Designing a minibinder against a bacterial molybdate-binding protein

The target is the substrate-binding protein of a bacterial molybdate ABC transporter, which captures molybdate and delivers it to the membrane transporter. The chosen site poses a mixed chemical problem. Greasy patches, formed by F29, V37, V59, P74, F174 and F176, lie among charges of both signs: K41, K45, K54 and K222 are basic, while E27, D76 and E92 are acidic. Exposed backbone around V59 and G72 also offers hydrogen bonds. A binder must cover the greasy patches and match each charge with its opposite.

Target sequence: MSIAGRMLTRVVALWLLLSASVTMADEIFVAVASNFVGTLKTITKRFEAITGHKVHISVGATGKQYAQIRHGAPFDLFFAADSRRPELLESEGFTQPGSRFTYALGKLVLWSPLPAYIDPQGKILEQGDFKHLAMANPRLAPYGKAAREVLQALDLWQRLQSRTVRGENIGQAFQFVKSGNAELGFVAWSQIKRAGRPAPGSHWAVPTHLYSPIEQQAVVLKPSKAAREFAAFMRSNEVQALIRDSGYDLP

The starting design is a 91-residue minibinder with two helices joined by a long loop. Helix 1 lies along target residues E27, F29 and P74, the loop reaches K41, K45 and F174, and helix 2 runs past V59, Q68 and H71.

Starting binder sequence: MRRRRLSPEEEEEQRRFRRRLRETYREADEKFGLSSNSDFEFGADYDPDDPGFDALFDDGDAELARRFFRFNREINRFIDEEVAELERRRQ

This is the structural model for those sequences.
């Protein structure tokens, strides 16, 4: 083997080693609101394929994740179900400057898996003989806070409280309804929307004037290049189309 | 406004927490077999021990989804335990 051949072999080997090191270096930890986890998993799969980065997801109620972050959990990004907790983290000095943005507007629905059970005007809340109404915990989950606002706006909160069953997050509230442990419940539109197909069962699309807008905001928490790239990817046309198709409005 | 600054000891605690979190994800991926199954879709964080869990998914997806949500619960348990440990040290 010539001197030039040995030199080329060594350069190629070094280049391969450097490439492998770069590919394995970047991991990010992402906290995400439970209503967005399905959409985020799809986005993450695409991001990992494009960039070679690894994204680790933790799913939970926004209020719990806020507390985890405040008390030292080392997430790189936080995708909240509200604006309040991202704003608090920003004001408290936890976020990278200028990183807070609205990635989606959440949509609240009253849902049952039973066809023709829920009327399109939601009159079942006043008139129905259901035993249990599912909702997320309003102290922990922004969709739960929105559900409470709806019931308060309809002057039903006091009368229906004893009939509510509460999940820690909107996913557990959805499970109560799907399993039949509650006849109906407040869930996210994103949990029942089907691409190219009608939503299962019956639902009332809760008019947006009955609850404060569910501005779902994200923040970057660490000065990671991969985290900034992920935040930028979230704003791309591809991802925005996916978010809209997943049962959200865009800001 | 005021940026939060960490002492050298707090920075080391953050690095240690991050290392342990990475290891926890790795161990959970092995335990639940999720690295090969990232392709399924789901709409939320569901309770995998609820009797109605299987009805949330099409045939064949429920077992994969159950593994994911058990994985997620294990990750959150670890995080909550570490946060509680840090809080105890601050008292």
């Amino acid at each position: 083997m010539s001197i030039a051949g040995r030199m080329l072999t060594r350069v190629v080997a070094l280049w391969l080693l450097l490439s492998a090191s770069v590919t394995m270096a970047d991991e990010i930890f992402v906290a995400v609101a439970s209503n967005f986890v399905g959409t985020l998993k799809t986005i993450t799969k695409r991001f990992e394929a494009i960039t070679g980065h690894k994204v680790h997801i933790s799913v939970g109620a926004t209020g719990k994740q806020y507390a985890q972050i405040r008390h030292g959990a080392p997430f790189d990004l936080f995708f909240a179900a509200d604006s309040r907790r991202p704003e608090l983290l920003e004001s408290e000095g936890f976020t990278q400057p200028g990183s807070r943005f609205t990635y989606a507007l959440g949509k609240l629905v009253l849902w049952s898996p039973l066809p023709a059970y829920i009327d399109p005007q939601g009159k079942i809340l006043e008139q129905g003989d259901f035993k249990h109404l599912a909702m997320a915990n309003p102290r922990l989950a922004p969709y739960g806070k929105a559900a409470r606002e709806v019931l308060q706006a309809l002057d039903l909160w006091q009368r229906l409280q004893s009939r509510t069953v509460r999940g820690e997050n909107i996913g557990q509230a959805f499970q109560f309804v799907k399993s039949g442990n509650a006849e109906l419940g407040f869930v996210a539109w994103s949990q029942i929307k089907r691409a190219g197909r009608p939503a299962p069962g019956s639902h009332w699309a809760v008019p947006t004037h009955l609850y404060s807008p569910i501005e779902q905001q994200a923040v970057v928490l660490k000065p990671s290049k991969a985290a900034r790239e992920f935040a930028a990817f979230m704003r791309s046309n591809e991802v925005q189309a996916l978010i809209r198709d997943s049962g959200y409005d865009l800001p | 406004m005021r940026r939060r600054r960490l002492s050298p000891e707090e920075e080391e605690e953050q690095r240690r927490f991050r290392r342990r979190l990475r290891e926890t994800y790795r161990e959970a991926d092995e335990k639940f077999g999720l690295s090969s199954n990232s392709d399924f879709e789901f709409g939320a964080d569901y309770d995998p021990d609820d009797p109605g869990f299987d009805a949330l998914f099409d045939d064949g997806d429920a077992e994969l989804a159950r593994r994911f949500f058990r994985f997620n619960r294990e990750i959150n348990r670890f995080i909550d335990e570490e946060v509680a440990e840090l809080e105890r040290r601050r008292q």

Every structure and verdict below is computed, and no experiment stands behind any of them. Each variant is compared with the best design so far.

Variant Y46->M/D50->N, scored against the target: no predicted change in affinity. Both positions are in the binder's loop. Y46 lies against target F174 and Q175, and M46 covers the same pair, plausibly because methionine is also large and greasy. D50 only grazes the target, and N50 does little more, touching Q175 lightly. The best design so far stays as it was.

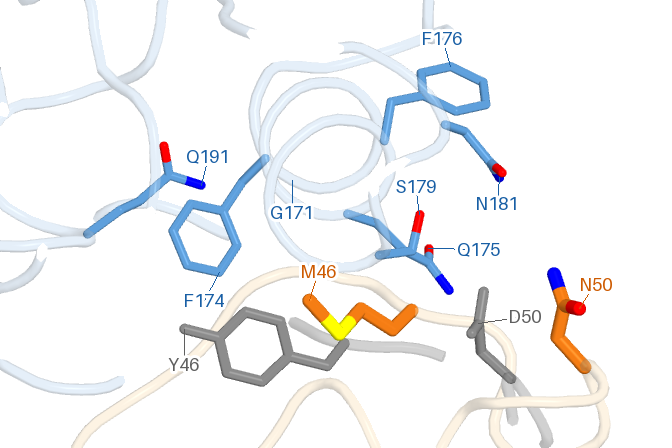
Old side chains in gray and new ones in orange show Y46->M/D50->N beside target residues F174, Q175 and F176 in blue. Only one of the repeated predictions is pictured each time, with dashes for its possible hydrogen bonds; a bond that most other predictions lack is treated as absent in the text.

The next variant is L21->M/F42->L, and its predicted interface score is likely equal to that of the best design so far. On helix 1, L21 sits against target F29 and P74; M21 keeps both and adds F75. In the loop, F42 covers V37 and K41, while the smaller L42 keeps only K41. All these side chains are nonpolar, which may be why the exchange is tolerated. Neither swap is carried forward.

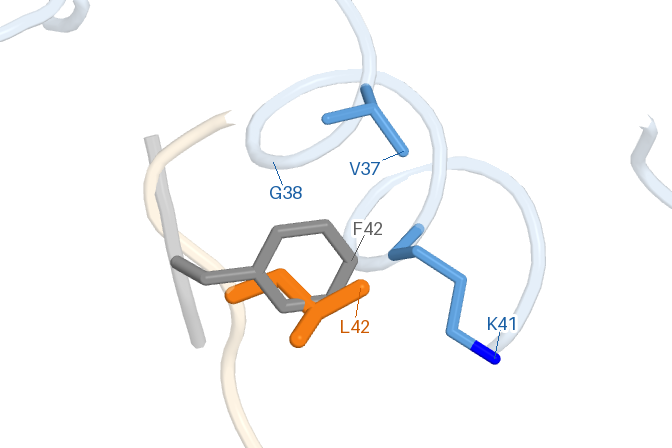
F42->L is shown near target residues V37, G38 and K41.

The F69->Y/E81->R variant has been scored against the best design so far, and its predicted binding is judged equivalent. Both residues are on helix 2, and neither has a lasting contact with the target before or after the swap. Even reversing the charge at position 81 leaves the interface alone, presumably because no target residue is near enough to respond. The earlier design is retained.

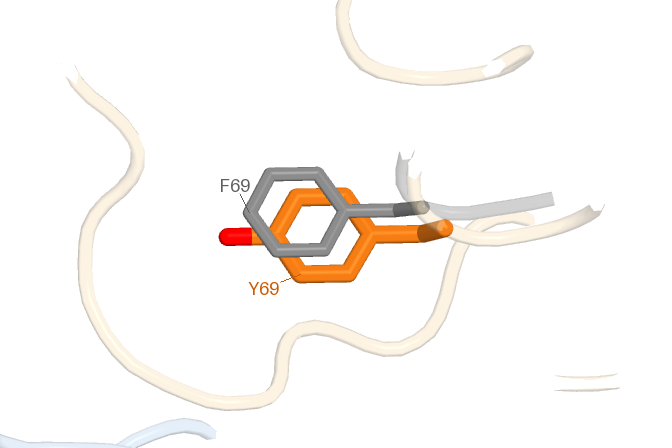
F69->Y is shown on helix 2, with no target residue close enough to be drawn.

Under R4->G/N76->Q, the predicted affinity of this binder does not move. R4, in the loop before helix 1, lies over target E92, G93 and F94, and G4 has no side chain to do so. On helix 2, N76 hydrogen-bonds to S58, Q68 and the backbone of V59; Q76 keeps the first two and loses the third. The contacts shrink without a predicted penalty, and they do not explain why. The design is not updated.

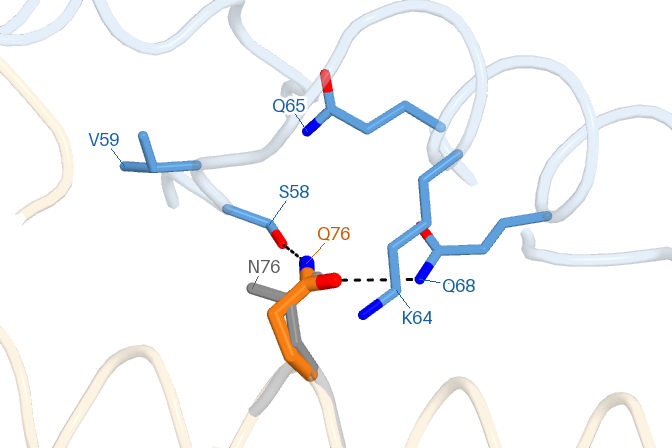
N76->Q is shown among target residues S58, V59 and Q68.

Variant Q14->H/F17->Y, scored against the target: a large predicted loss in affinity. Both residues are on helix 1. Q14 hydrogen-bonds to K222 and to the backbone of G72, and F17 rests on G72, A73 and P74. In the variant the binder shifts, and neither H14 nor Y17 keeps a steady contact. Tyrosine's added hydroxyl may suit this nonpolar spot poorly, but the pair does not show which swap is to blame. Both are dropped.

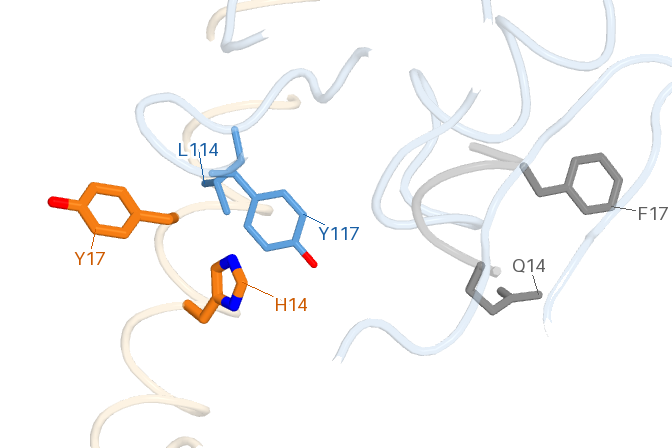
Q14->H/F17->Y is shown with the old binder laid onto the new pose, near target residues L114 and Y117.

For L21->V/F53->D, the predicted interface score is likely far worse than that of the best design so far. L21 is the helix 1 residue against target F29 and P74, and F53 is a loop residue that brushes Q175. The model cannot place this variant reliably, so its new contacts cannot be read. Valine is shorter than leucine, and aspartate puts a charge where a greasy ring was; either could contribute. The best design so far keeps L21 and F53.

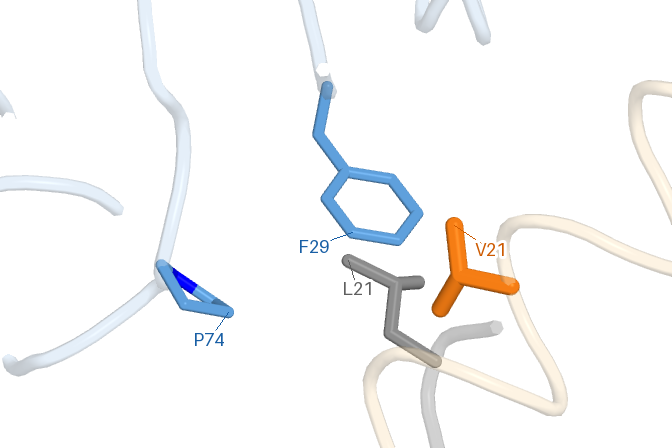
L21->V is shown with the variant laid onto the earlier design's pose, beside target residues F29 and P74.

The D39->P/G43->A variant has been scored against the best design so far, and its predicted binding is judged much worse. Both positions are in the loop. D39 forms a salt bridge with target K45, and G43 sits lightly against S34, N35, V37 and Q191. Again the modelled placement is too uncertain to read. Proline carries no charge to pair with K45, a likely cost, though the effect of alanine at 43 is not separated from it. Neither swap is kept.

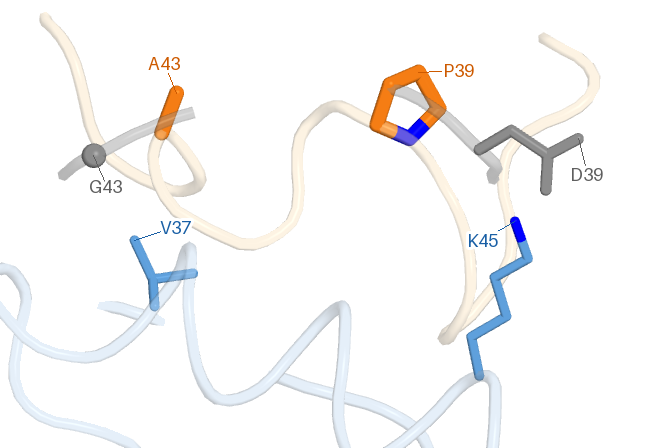
D39->P/G43->A is shown with the variant laid onto the earlier design's pose, near target residues V37 and K45.

Under Q14->M/L56->M, the predicted affinity of this binder does not move. On helix 1, M14 gives up the hydrogen bonds to K222 and the G72 backbone but lies against G72 and P74 instead. In the loop, M56 covers F174, Q175 and K178 just as L56 does. The new nonpolar contact at 14 may make up for the lost hydrogen bonds. The best design so far is unchanged.

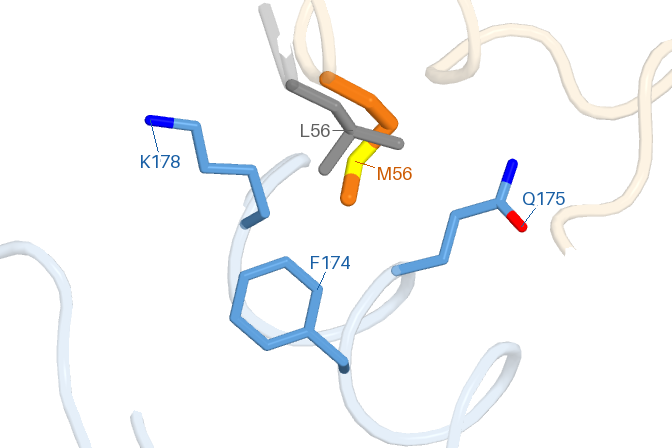
L56->M is shown over target residues F174, Q175 and K178.

Variant R2->Y/D29->E, scored against the target: a predicted gain in affinity. R2, near the start of the chain, only skims target E92 and G93, whereas Y2 settles against G93. At the end of helix 1, D29 reaches nothing, while E29 forms a salt bridge with K54. Glutamate's longer side chain plausibly lets its charge reach the lysine. The two swaps are not tested apart, so the gain belongs to the pair. Both are carried forward, and this becomes the best design so far.

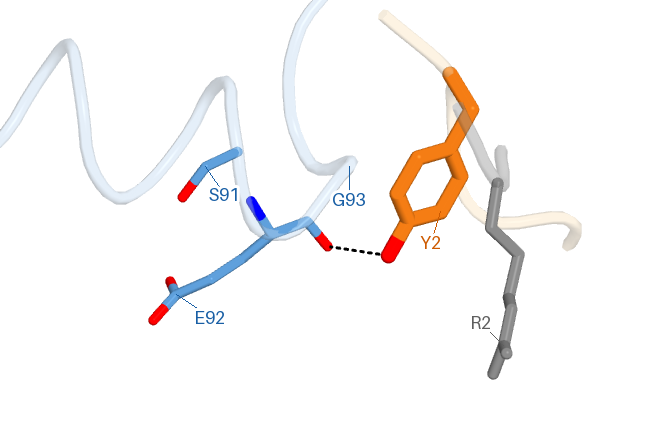
R2->Y is shown with the old binder laid onto the new pose, near target residues S91, E92 and G93.

Next comes L56->N/D58->E, with a predicted interface score likely equal to that of the best design so far. Both are loop residues. L56 covers target F174, Q175 and K178, and the smaller, polar N56 meets them only lightly. D58 has a salt bridge with R194, which E58 preserves, as expected when the charge is the same. The weaker contact at 56 has no visible predicted cost. The design stays as it was.

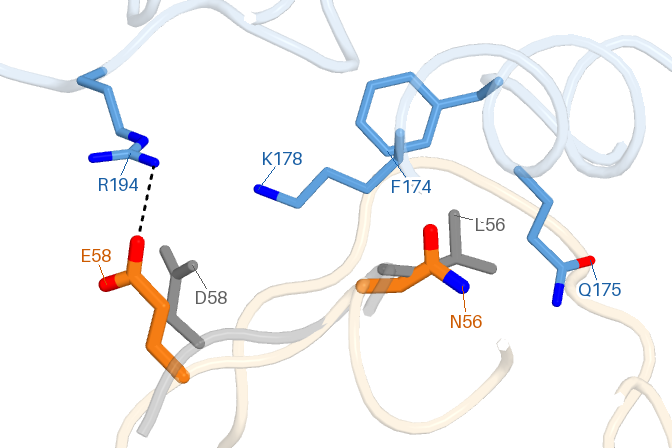
L56->N/D58->E is shown with target residues F174, Q175, K178 and R194.

The R3->M/F68->P variant has been scored against the best design so far, and its predicted binding is judged equivalent. R3, near the start of the chain, hydrogen-bonds to the backbone of F94, T95 and L221 and lies on P97. M3 cannot make those bonds and rests on T95 and Q96. On helix 2, F68 touches V59, and P68 touches nothing. Nearby, F42 moves from V37 and K41 to F174, while D45 gains a hydrogen bond to N169. Such rearrangement may offset the losses. Neither swap is adopted.

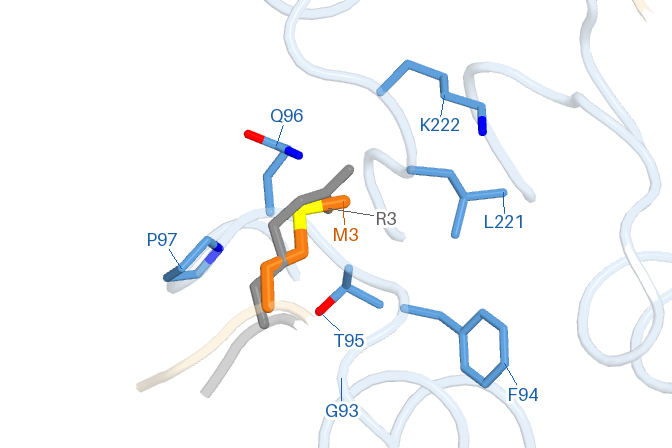
R3->M is shown near target residues F94, T95, P97 and L221.

Under F17->N/L56->I, the predicted affinity of this binder moves sharply downward. I56 holds the same three target residues as L56, but on helix 1, F17 gives up its place on G72, A73 and P74 for an N17 that only grazes P74. A small polar side chain is a poor substitute for a greasy ring, so position 17 is the likelier cause, though the pair leaves some doubt. F17 and L56 remain.

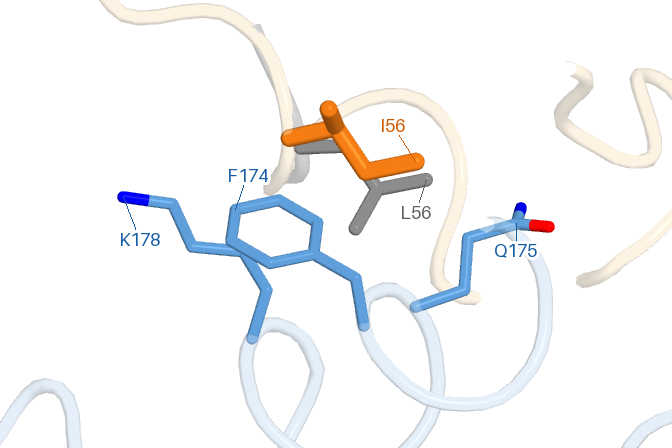
L56->I is shown over target residues F174, Q175 and K178.

Variant D45->E/D50->L, scored against the target: a predicted gain in affinity. Both are in the loop. D45 touches target S34 and V59; E45 keeps these and adds hydrogen bonds to S34 and N169. D50 merely brushes Q175, while L50 covers Q172, Q175 and F176. Replacing a charge with a greasy side chain plausibly suits F176. The salt bridge from D58 to R194 disappears, yet the balance is favorable. Credit is shared, and both swaps are carried forward into a new best design so far.

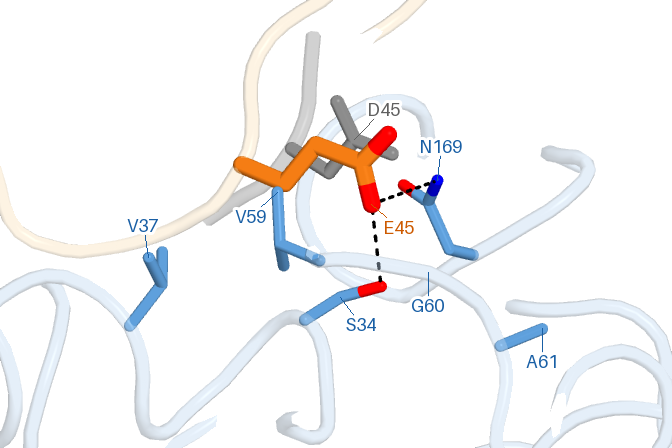
D45->E is shown near target residues S34, V59 and N169.

For E29->Q/A44->S, the predicted interface score is likely equal to that of the best design so far. At the end of helix 1, Q29 lacks the charge that pairs E29 with K54, and the salt bridge is lost. In the loop, S44 stays against Q191 and adds a hydrogen bond to the backbone of S34. One change may compensate for the other, or each may matter little. E29 and A44 are kept.

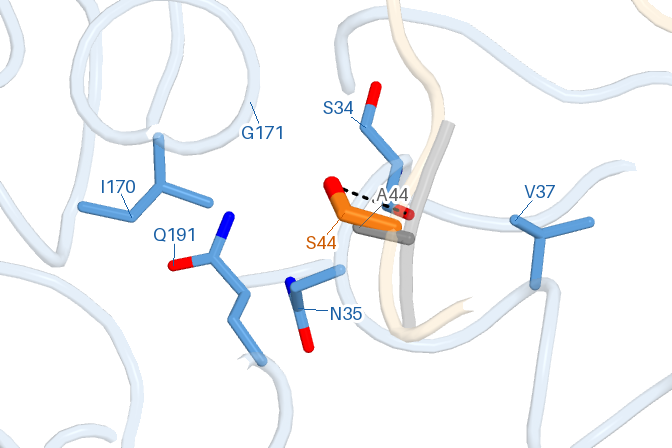
A44->S is shown near target residues S34 and Q191.

The L50->F/I75->E variant has been scored against the best design so far, and its predicted binding is judged far worse. L50 is the loop residue over Q172, Q175 and F176, and I75 is a helix 2 residue lightly touching S58. The model gives no dependable placement, so the new contacts are unknown. Phenylalanine is bulkier than leucine, and glutamate brings a charge to a greasy position; the pair does not say which does the harm. Both swaps are set aside.

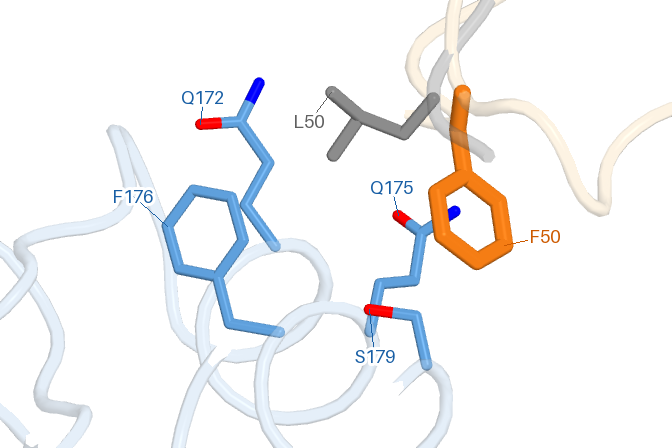
L50->F is shown with the variant laid onto the earlier design's pose, near target residues Q172, Q175 and F176.

The overall best is therefore the starting design with R2->Y, D29->E, D45->E and D50->L, and it is predicted to bind far better than the start.

Final binder sequence: MYRRRLSPEEEEEQRRFRRRLRETYREAEEKFGLSSNSDFEFGAEYDPDLPGFDALFDDGDAELARRFFRFNREINRFIDEEVAELERRRQ

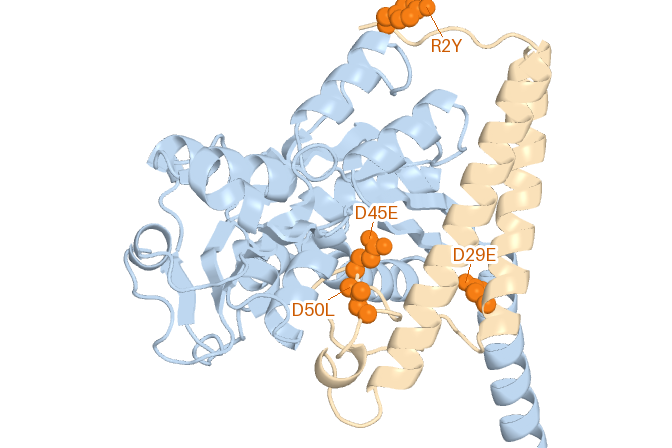
The whole final complex is shown with the target in pale blue, the binder in pale orange, and the side chains that differ from the start as orange spheres.

What does this target want from a binder? The predictions favor a greasy face on helix 1, with phenylalanine at 17 against G72, A73 and P74, and leucine at 21 against F29 and P74. Both variants that change F17 fall sharply, each alongside another swap. At 21, methionine is tolerated, while valine appears only in a failing pair. In the loop, a leucine at 50 over Q172, Q175 and F176 and a glutamate at 45 near S34 and N169 are favored together. Position 56 is more forgiving, accepting methionine or asparagine without predicted loss.

Acids suit the lysines: D39 pairs with K45 and E29 with K54, although the second pairing can be lost, alongside A44->S, at no predicted cost. Tyrosine at 2, against G93, is supported only together with E29. The things to avoid are polar replacements at 17 and, more tentatively, proline at 39, a charge at 53 or 75, and extra bulk at 43 or 50, since each of these was tried only in a pair.